Designing a nanobody against a SnoaL-like protein

An arginine sits on a loop of the target, a SnoaL-like domain-containing protein from Nocardioides, offering a binder both a positive charge and a long side chain to lean against. The site also takes in a helical face, several strands and other loops. Every structure here is a model, and every change in binding is computed rather than measured.

Target sequence: MDDPVVAQLAAYNAHDVDGFVACYAVDAVVTSGDGRSLMTGHAEMRDAYSRLFAHHADVHADVIERLCERDWVVDHERVLTGGETTGYVVAYQVRDGVISRVVILGD

Starting nanobody: QVQLQESGGGLVQPGGSLRLSCAASGTDLSVLAMGWYRQAPGKERELVASINARGDTDYAESVEGRFTISRDNVKNTLYLQMNSLKPEDTAMYYCRDLIFGSWGQGTQVTVSS

Folding the sequences together gives this model.
């Protein structure tokens, strides 16, 4: 997998929970910008994203801009959910070909 | 469609207590990280308390020891117990899904001396 951040976006937009989670390290950590733990590991991610996709058939994310430096990718995303679009800034750390950390910086 | 509806705000004297509720529909709070934010007039929203799916909680220093976040997964409802209220706690309070970004409508808390 050449770019797990690109692959996870494709899986997200296909509402493919298994494909999405496979882009992440088994112990991947998702935090807020101030370090608060939001999710850890495949089981929590699978639970959260499977329910998101089940509740919102229209959910779709577009990457507006992407910045890359070393093992970090920072995406400005716009996400459609329930007919409304919201902007996010998300940082992804890639280690060993999978996403090991996610920081949800702004909204 | 996700809906978060806050209630329980009101006018209270300094030293008093209030319990805020956030009822959720279109989402399952048991698998989310949730937070309570507040916004005083002329200020930015600030995160005052959070709880993740594992039950780990975190608090802003300004409310530590006075506020308690909790969740009832059967009722799909998030709570904020606010004790020892101060005039500085006066704000509009919002609940929020910290993973997917959904916001509630807000409930006003006014602490008058």
């Amino acid at each position: 997998m050449d770019d797990p951040v690109v692959a996870q976006l494709a899986a997200y937009n296909a509402h493919d929970v298994d494909g999405f989670v496979a882009c992440y390290a088994v112990d991947a950590v998702v935090t807020s910008g101030d370090g608060r733990s939001l999710m850890t590991g495949h089981a929590e991610m699978r639970d959260a994203y499977s329910r998101l996709f089940a509740h919102h058939a229209d959910v779709h994310a577009d990457v507006i801009e992407r910045l890359c430096e070393r093992d970090w990718v920072v995406d400005h995303e716009r996400v459609l959910t329930g007919g409304e679009t919201t902007g996010y800034v998300v940082a992804y750390q890639v280690r060993d070909g999978v996403i090991s950390r996610v920081v949800i910086l702004g909204d | 469609q996700v809906q978060l509806q806050e209630s329980g705000g009101g006018l209270v004297q300094p030293g008093g207590s209030l319990r805020l509720s956030c009822a959720a529909s279109g989402t399952d709070l048991s698998v989310l990280a949730m937070g309570w934010y507040r916004q005083a007039p002329g200020k930015e929203r600030e995160l005052v308390a959070s709880i993740n799916a594992r039950g780990d909680t975190d608090y802003a220093e300004s409310v530590e020891g006075r506020f308690t976040i909790s969740r009832d997964n059967v009722k799909n409802t998030l709570y904020l117990q606010m004790n020892s209220l101060k005039p500085e706690d006066t704000a509009m309070y919002y609940c929020r899904d910290l993973i997917f970004g959904s916001w509630g409508q807000g409930t006003q808390v006014t602490v008058s001396s």

Residues are numbered sequentially along each chain, not by an antibody scheme, and CDR1, CDR2 and CDR3 are the nanobody's binding loops. Each trial makes one edit to the running best, initially the starting nanobody, and is judged against it.

1. What happens when a charged residue in CDR2 becomes a hydrophobic one? R54L replaces the binder's Arg54, which lies against Glu44 on a target helix and forms a salt bridge with it. The edit is predicted to diminish binding sharply and is dropped. The model cannot place the variant reliably, so its contacts are unknown. Leucine is shorter and uncharged, and probably leaves the acid without a partner.

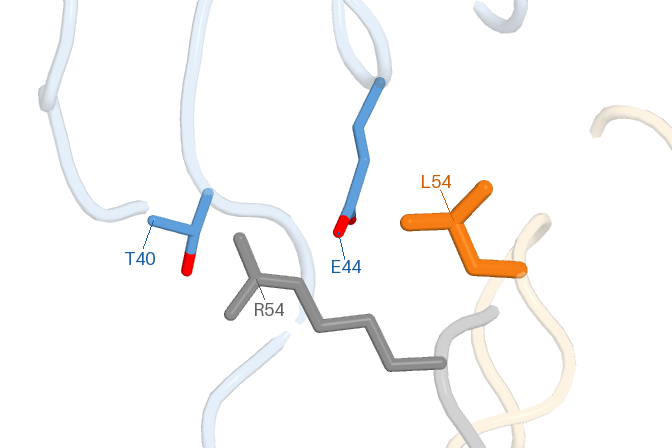
R54L is shown near Thr40 and Glu44, with the old side chain in gray, the new one in orange and the target's residues in blue. In every panel, a dashed line is a polar contact in that particular model; the text counts only contacts that most of the models share.

2. How much does a small side chain in CDR1 matter? V31G removes the valine that rests against the target's helical residues Asp47, Ala48 and Arg51. Predicted binding is greatly diminished, and valine stays. No dependable arrangement of the complex emerges. Glycine likely leaves a gap against the helix and may also loosen the loop.

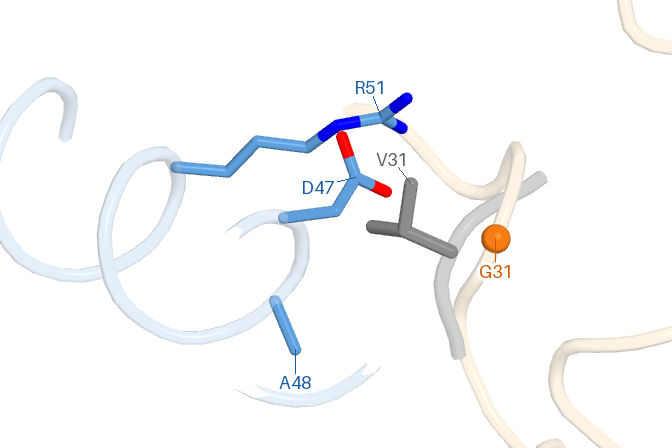
V31G is shown with the target's Asp47, Ala48 and Arg51.

3. How does leucine compare with aspartate beside the target's loop arginine, Arg36? D58L replaces the CDR2 residue that touches this arginine and forms a salt bridge with it. This edit is predicted to diminish binding severely, so it is set aside. The variant's position on the target is uncertain. Leucine could in principle lie along the arginine's carbon chain, but it cannot complement the charge, which is the likely cost.

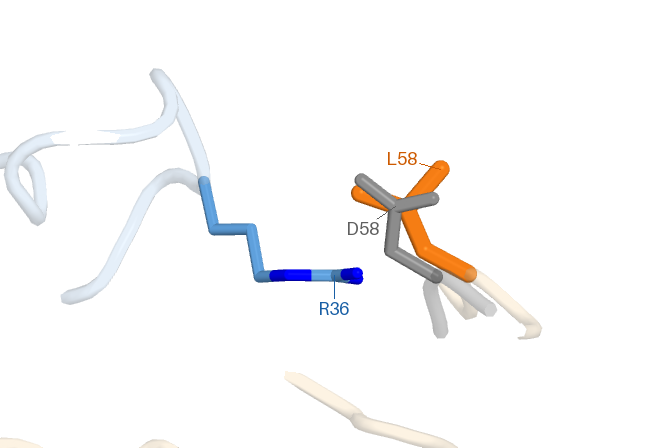
D58L is shown beside the target's Arg36.

4. What does an aromatic ring do opposite the target's Arg51? D28Y puts tyrosine in place of a CDR1 aspartate that contacts this helical arginine through a salt bridge. The change is predicted to diminish binding by a wide margin and is not kept. The model settles on no trustworthy complex. Rings can stack with arginine, but here the lost charge pair, the added bulk or both seem to outweigh that possibility.

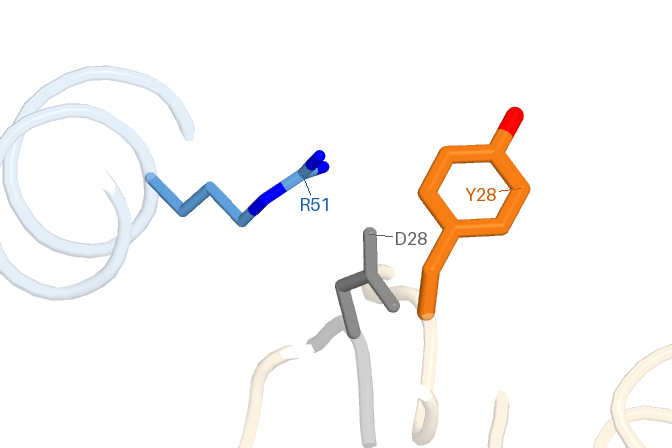
D28Y is shown beside the target's Arg51.

5. What follows if a long side chain in CDR3 loses its polar tip? R96M replaces the binder's Arg96, which lies against Asp107 on a target loop and forms a salt bridge with it. Methionine is predicted to diminish binding, and arginine remains for now. Met96 makes no consistent contact with the target. It has length but no good hydrogen-bond donor, which plausibly explains why it fails to engage the acid.

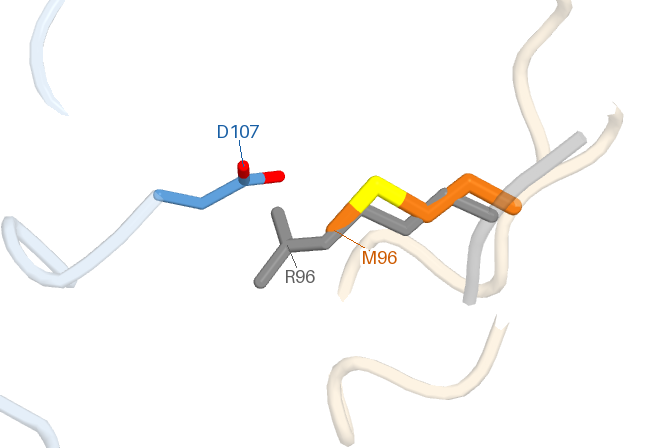
R96M is shown with the target's Asp107.

6. How does a larger residue fare at position 50 in CDR2? S50Y replaces a serine that touches the target's Arg36 and hydrogen-bonds to it. Tyrosine is predicted to boost binding, and the edit enters the running best. Tyr50 still lies against Arg36, but its hydrogen bond goes to the backbone of the target's Ser37. The ring probably gives the arginine a broader surface while carrying the hydroxyl farther along the loop.

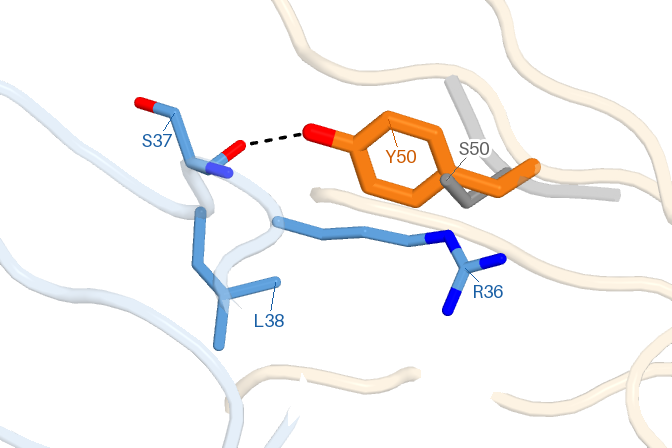
S50Y is shown with the target's Arg36, Ser37 and Leu38.

7. What comes of adding a side chain where CDR3 has none? G101K replaces a glycine that only grazes Tyr88 on a target strand. The edit is predicted to boost binding and is carried forward alongside S50Y. Lys101 lies against Tyr88 and hydrogen-bonds to the backbone of the target's Leu105. Both parts of lysine appear useful, with the carbon chain covering the ring and the amine reaching a polar partner beyond it.

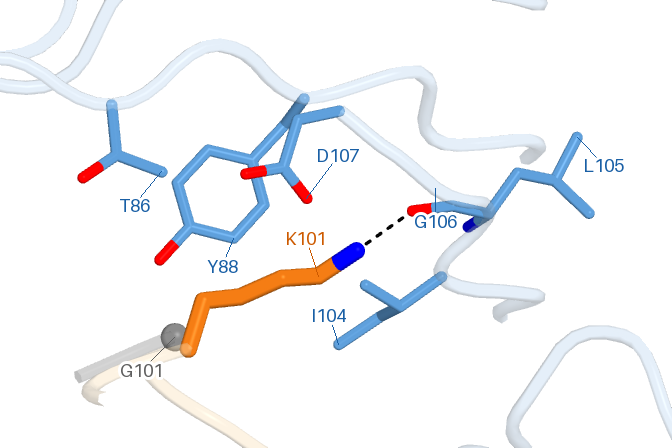
G101K is shown with the target's Thr86, Tyr88, Ile104, Leu105, Gly106 and Asp107.

8. Does it matter whether a side chain ends in an amide or an acid? N52D alters the CDR2 asparagine that hydrogen-bonds to the backbone of the target's Ser37. Despite the similar shape, the swap is predicted to diminish binding greatly, and it is discarded. Asp52 only brushes Ser37, and the hydrogen bond is gone. A likely explanation is that asparagine donates to a backbone carbonyl, which a charged aspartate cannot do.

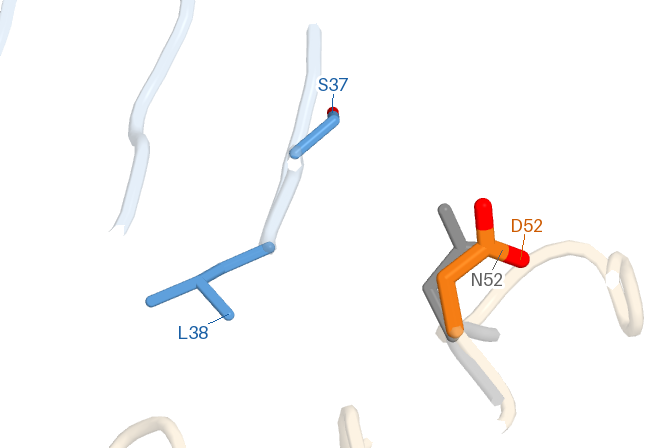
N52D is shown with the target's Ser37 and Leu38.

9. How does proline behave within CDR3? L98P replaces the binder's Leu98, which nestles against Leu38 on a target strand. Proline is predicted to diminish binding drastically, so leucine is retained. The variant cannot be positioned with any certainty. Its short ring probably covers less of Leu38, and its constrained backbone may also reshape the loop.

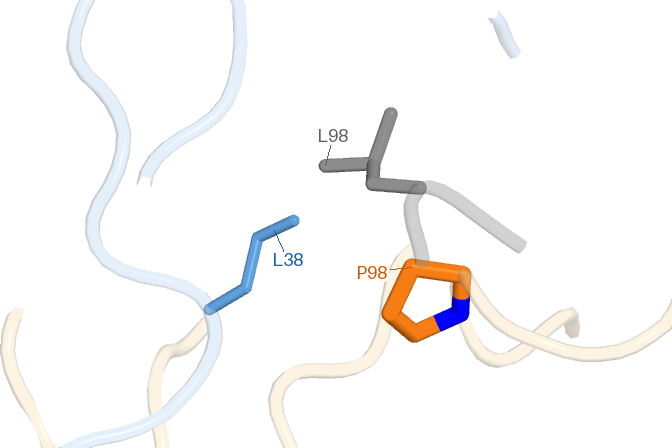
L98P is shown beside the target's Leu38.

10. What does a negative charge do at position 50? Y50E replaces the tyrosine that rests on the target's Arg36 and Ser37 and hydrogen-bonds to the Ser37 backbone. Binding is predicted to be much diminished, and Tyr50 stays. No reliable complex is found, although an acid might seem a natural match for Arg36. Glutamate lacks both the ring and the hydroxyl, and it may repel the binder's Asp58, which already pairs with that arginine.

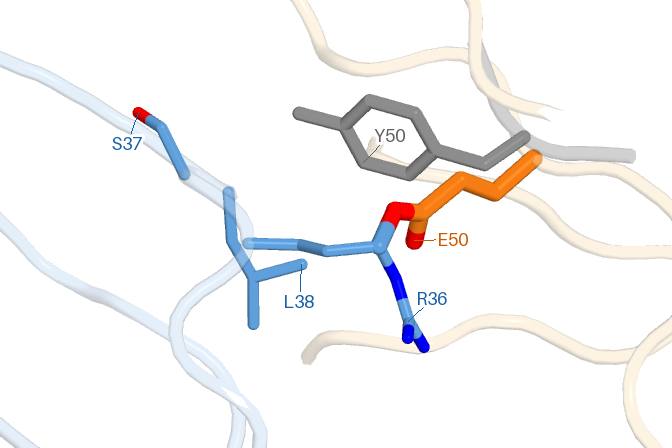
Y50E is shown with the target's Arg36, Ser37 and Leu38.

11. What about a flexible residue at position 98? L98G removes the CDR3 side chain that meets the target's Leu38. Glycine is predicted to diminish binding steeply and is not adopted. The model again gives no clear placement. Since rigid proline and flexible glycine both fare poorly, the simplest inference is that leucine's hydrophobic bulk matters, though either could also disturb the loop.

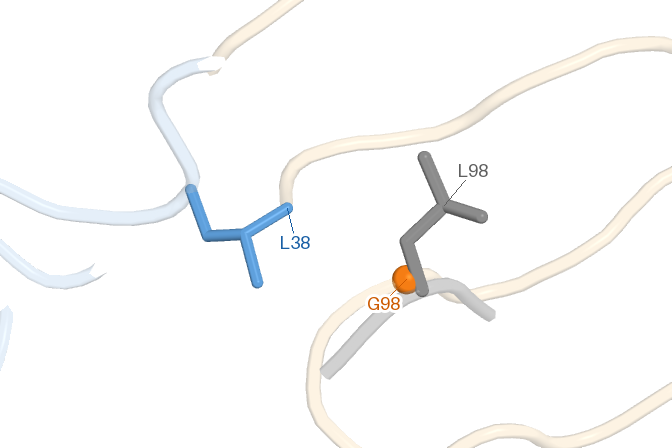
L98G is shown beside the target's Leu38.

12. How does position 31 respond to a polar residue of similar size? V31T swaps a methyl group for a hydroxyl on the valine facing the target's Asp47, Ala48 and Arg51. Predicted binding is essentially unchanged, so the running best keeps valine. Thr31 touches the same residues, and the binder's Asp28 gains a hydrogen bond to the target's His55 with no evident net benefit. Taken with the glycine result, this suggests that filling the space matters more than being strictly hydrophobic.

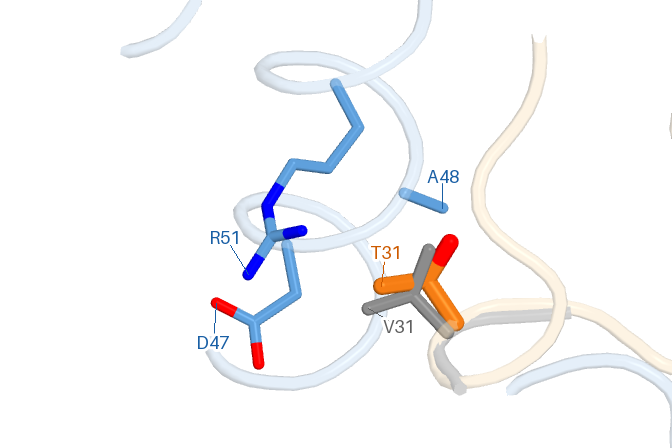
V31T is shown with the target's Asp47, Ala48 and Arg51.

13. What changes when a ring in CDR3 becomes a compact branch? F100V replaces a phenylalanine whose side chain meets the target's helical Ala48, Tyr49 and Leu52 and whose backbone hydrogen-bonds to the target's Tyr88. The edit is predicted to diminish binding heavily and is rejected. Of these partners, Val100 keeps only Leu52. The binder's Val2 shifts from the target's His56 to His55 and its Ile99 picks up the target's Leu38, while its Gly26 and Val31 lose hold of the target's His56 and Ala48, respectively. The ring seems to fill a hydrophobic recess and help seat the surrounding loops.

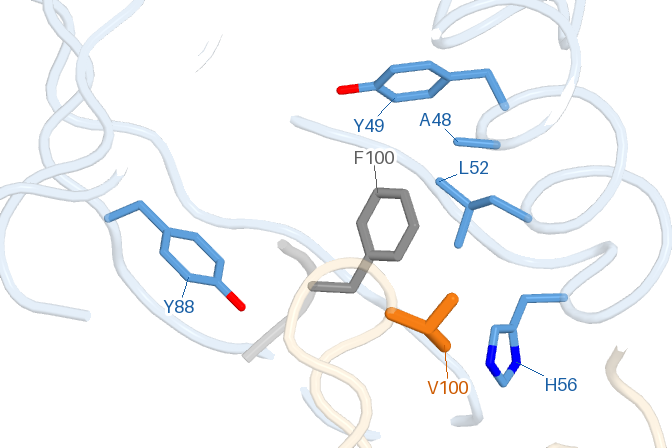
F100V is shown with the target's Ala48, Tyr49, Leu52, His56 and Tyr88.

14. How does a short amide fare at position 96? R96N replaces the CDR3 arginine that forms a salt bridge with the target's Asp107. Asparagine is predicted to diminish binding strongly and is left behind. Asn96 finds no lasting partner on the target, probably because it is too short. The binder's Ile99 gains contacts with the target's Leu38 and Ile104 and a backbone hydrogen bond to Tyr88, while the binder's Phe100 loses its own bond to that tyrosine. As in the previous trial, the binder's Gly26 and Val31 let go of the target's His56 and Ala48, suggesting a wider shift.

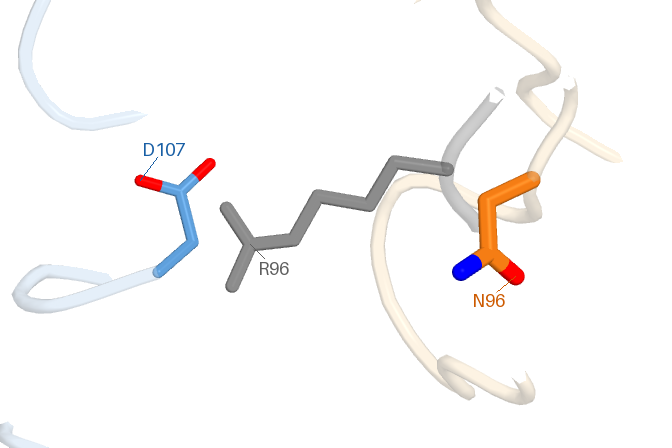
R96N is shown with the target's Asp107.

15. And how does a polar ring fare in the same place? R96H again replaces the arginine paired with the target's Asp107. Histidine is predicted to boost binding, and it joins Tyr50 and Lys101 in the running best. His96 hydrogen-bonds to Asp107, while the binder's Lys101 now lies against that acid and its Ile99 reaches the target's Leu38. Unlike methionine and asparagine, histidine appears to hold a donor in the right place. Being more compact than arginine, it may also leave room for the lysine.

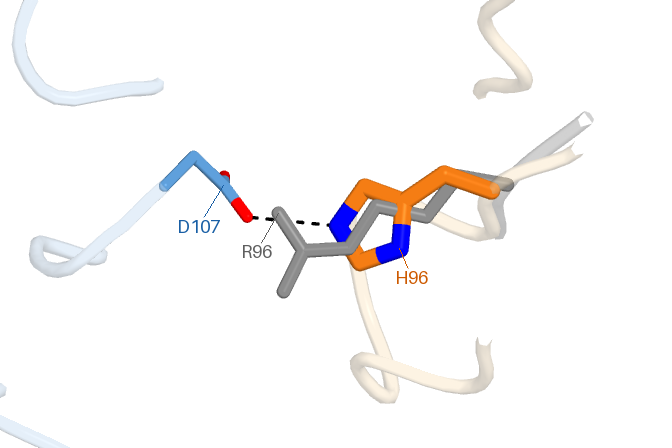
R96H is shown with the target's Asp107.

16. What does a hydrophobic residue do at the binder's position 52? N52L replaces the CDR2 asparagine that hydrogen-bonds to the target's Ser37 backbone. The change is predicted to diminish binding substantially, and asparagine is kept. The model offers no dependable placement. Leucine shares aspartate's inability to donate a side-chain hydrogen bond, so both results point toward a need for a donor.

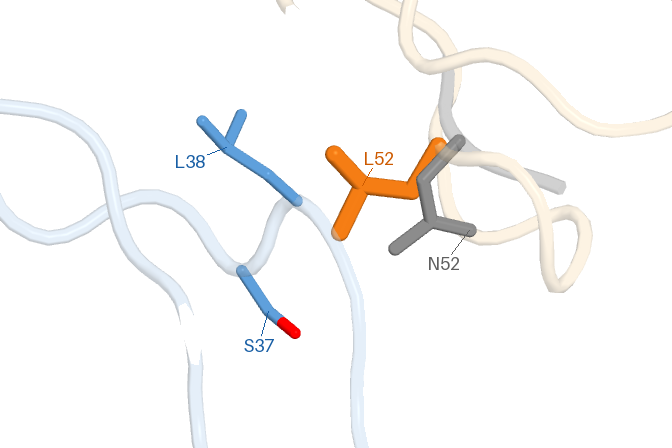
N52L, laid onto the earlier design's pose, is shown with the target's Ser37 and Leu38.

17. How does histidine compare with lysine at position 101? K101H replaces a CDR3 lysine that, in the running best, touches the target's Thr86, Tyr88 and Asp107 and forms a salt bridge with that aspartate. The edit is predicted to diminish binding, so lysine stays. His101 contacts the target's Tyr88 and Ile104 but not Asp107, and the binder's Phe100 loses its backbone hydrogen bond to Tyr88. Shorter and mostly neutral, histidine probably cannot match lysine's reach or charge.

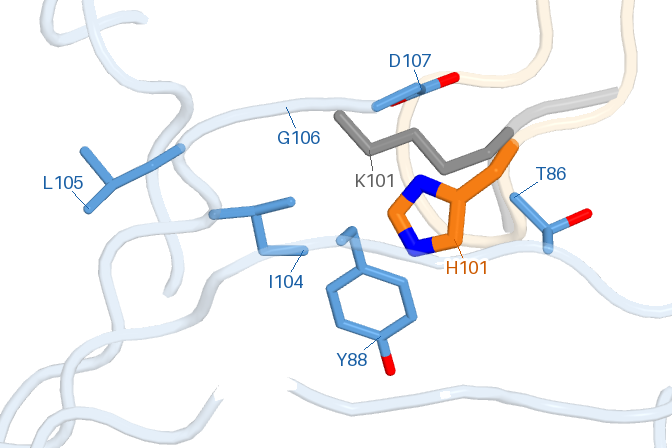
K101H is shown with the target's Thr86, Tyr88, Ile104, Leu105, Gly106 and Asp107.

The overall best design carries S50Y, G101K and R96H. It is predicted to bind far better than the starting nanobody, and its interface is modelled with confidence.

Final nanobody: QVQLQESGGGLVQPGGSLRLSCAASGTDLSVLAMGWYRQAPGKERELVAYINARGDTDYAESVEGRFTISRDNVKNTLYLQMNSLKPEDTAMYYCHDLIFKSWGQGTQVTVSS

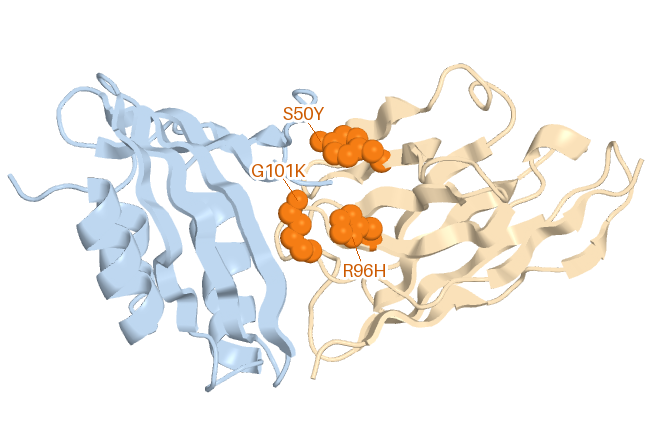
The final complex is shown with the target in pale blue, the binder in pale orange and the side chains that differ from the start as orange spheres.

What, then, does this target want from a binder? The predictions favor a hydrophobic core, with the binder's Phe100 against the target's Ala48, Tyr49 and Leu52, and its Leu98 against the target's Leu38. A small branched residue at binder position 31, valine or threonine, fills the space beside the helix. Around this core they favor complementary charges, pairing the binder's Asp28, Arg54 and Asp58 with the target's Arg51, Glu44 and Arg36, respectively.

Along the target's Arg36 and Ser37, the favored binder residues are tyrosine at 50 and a hydrogen-bond donor, asparagine, at 52. Near the target's Asp107, they are histidine at 96 and a long, positive lysine at 101. The predictions argue against shrinking the core side chains, trading the charged partners for leucine or tyrosine, using methionine or asparagine at 96, and placing an acid at 50 or 52 merely because an arginine is near.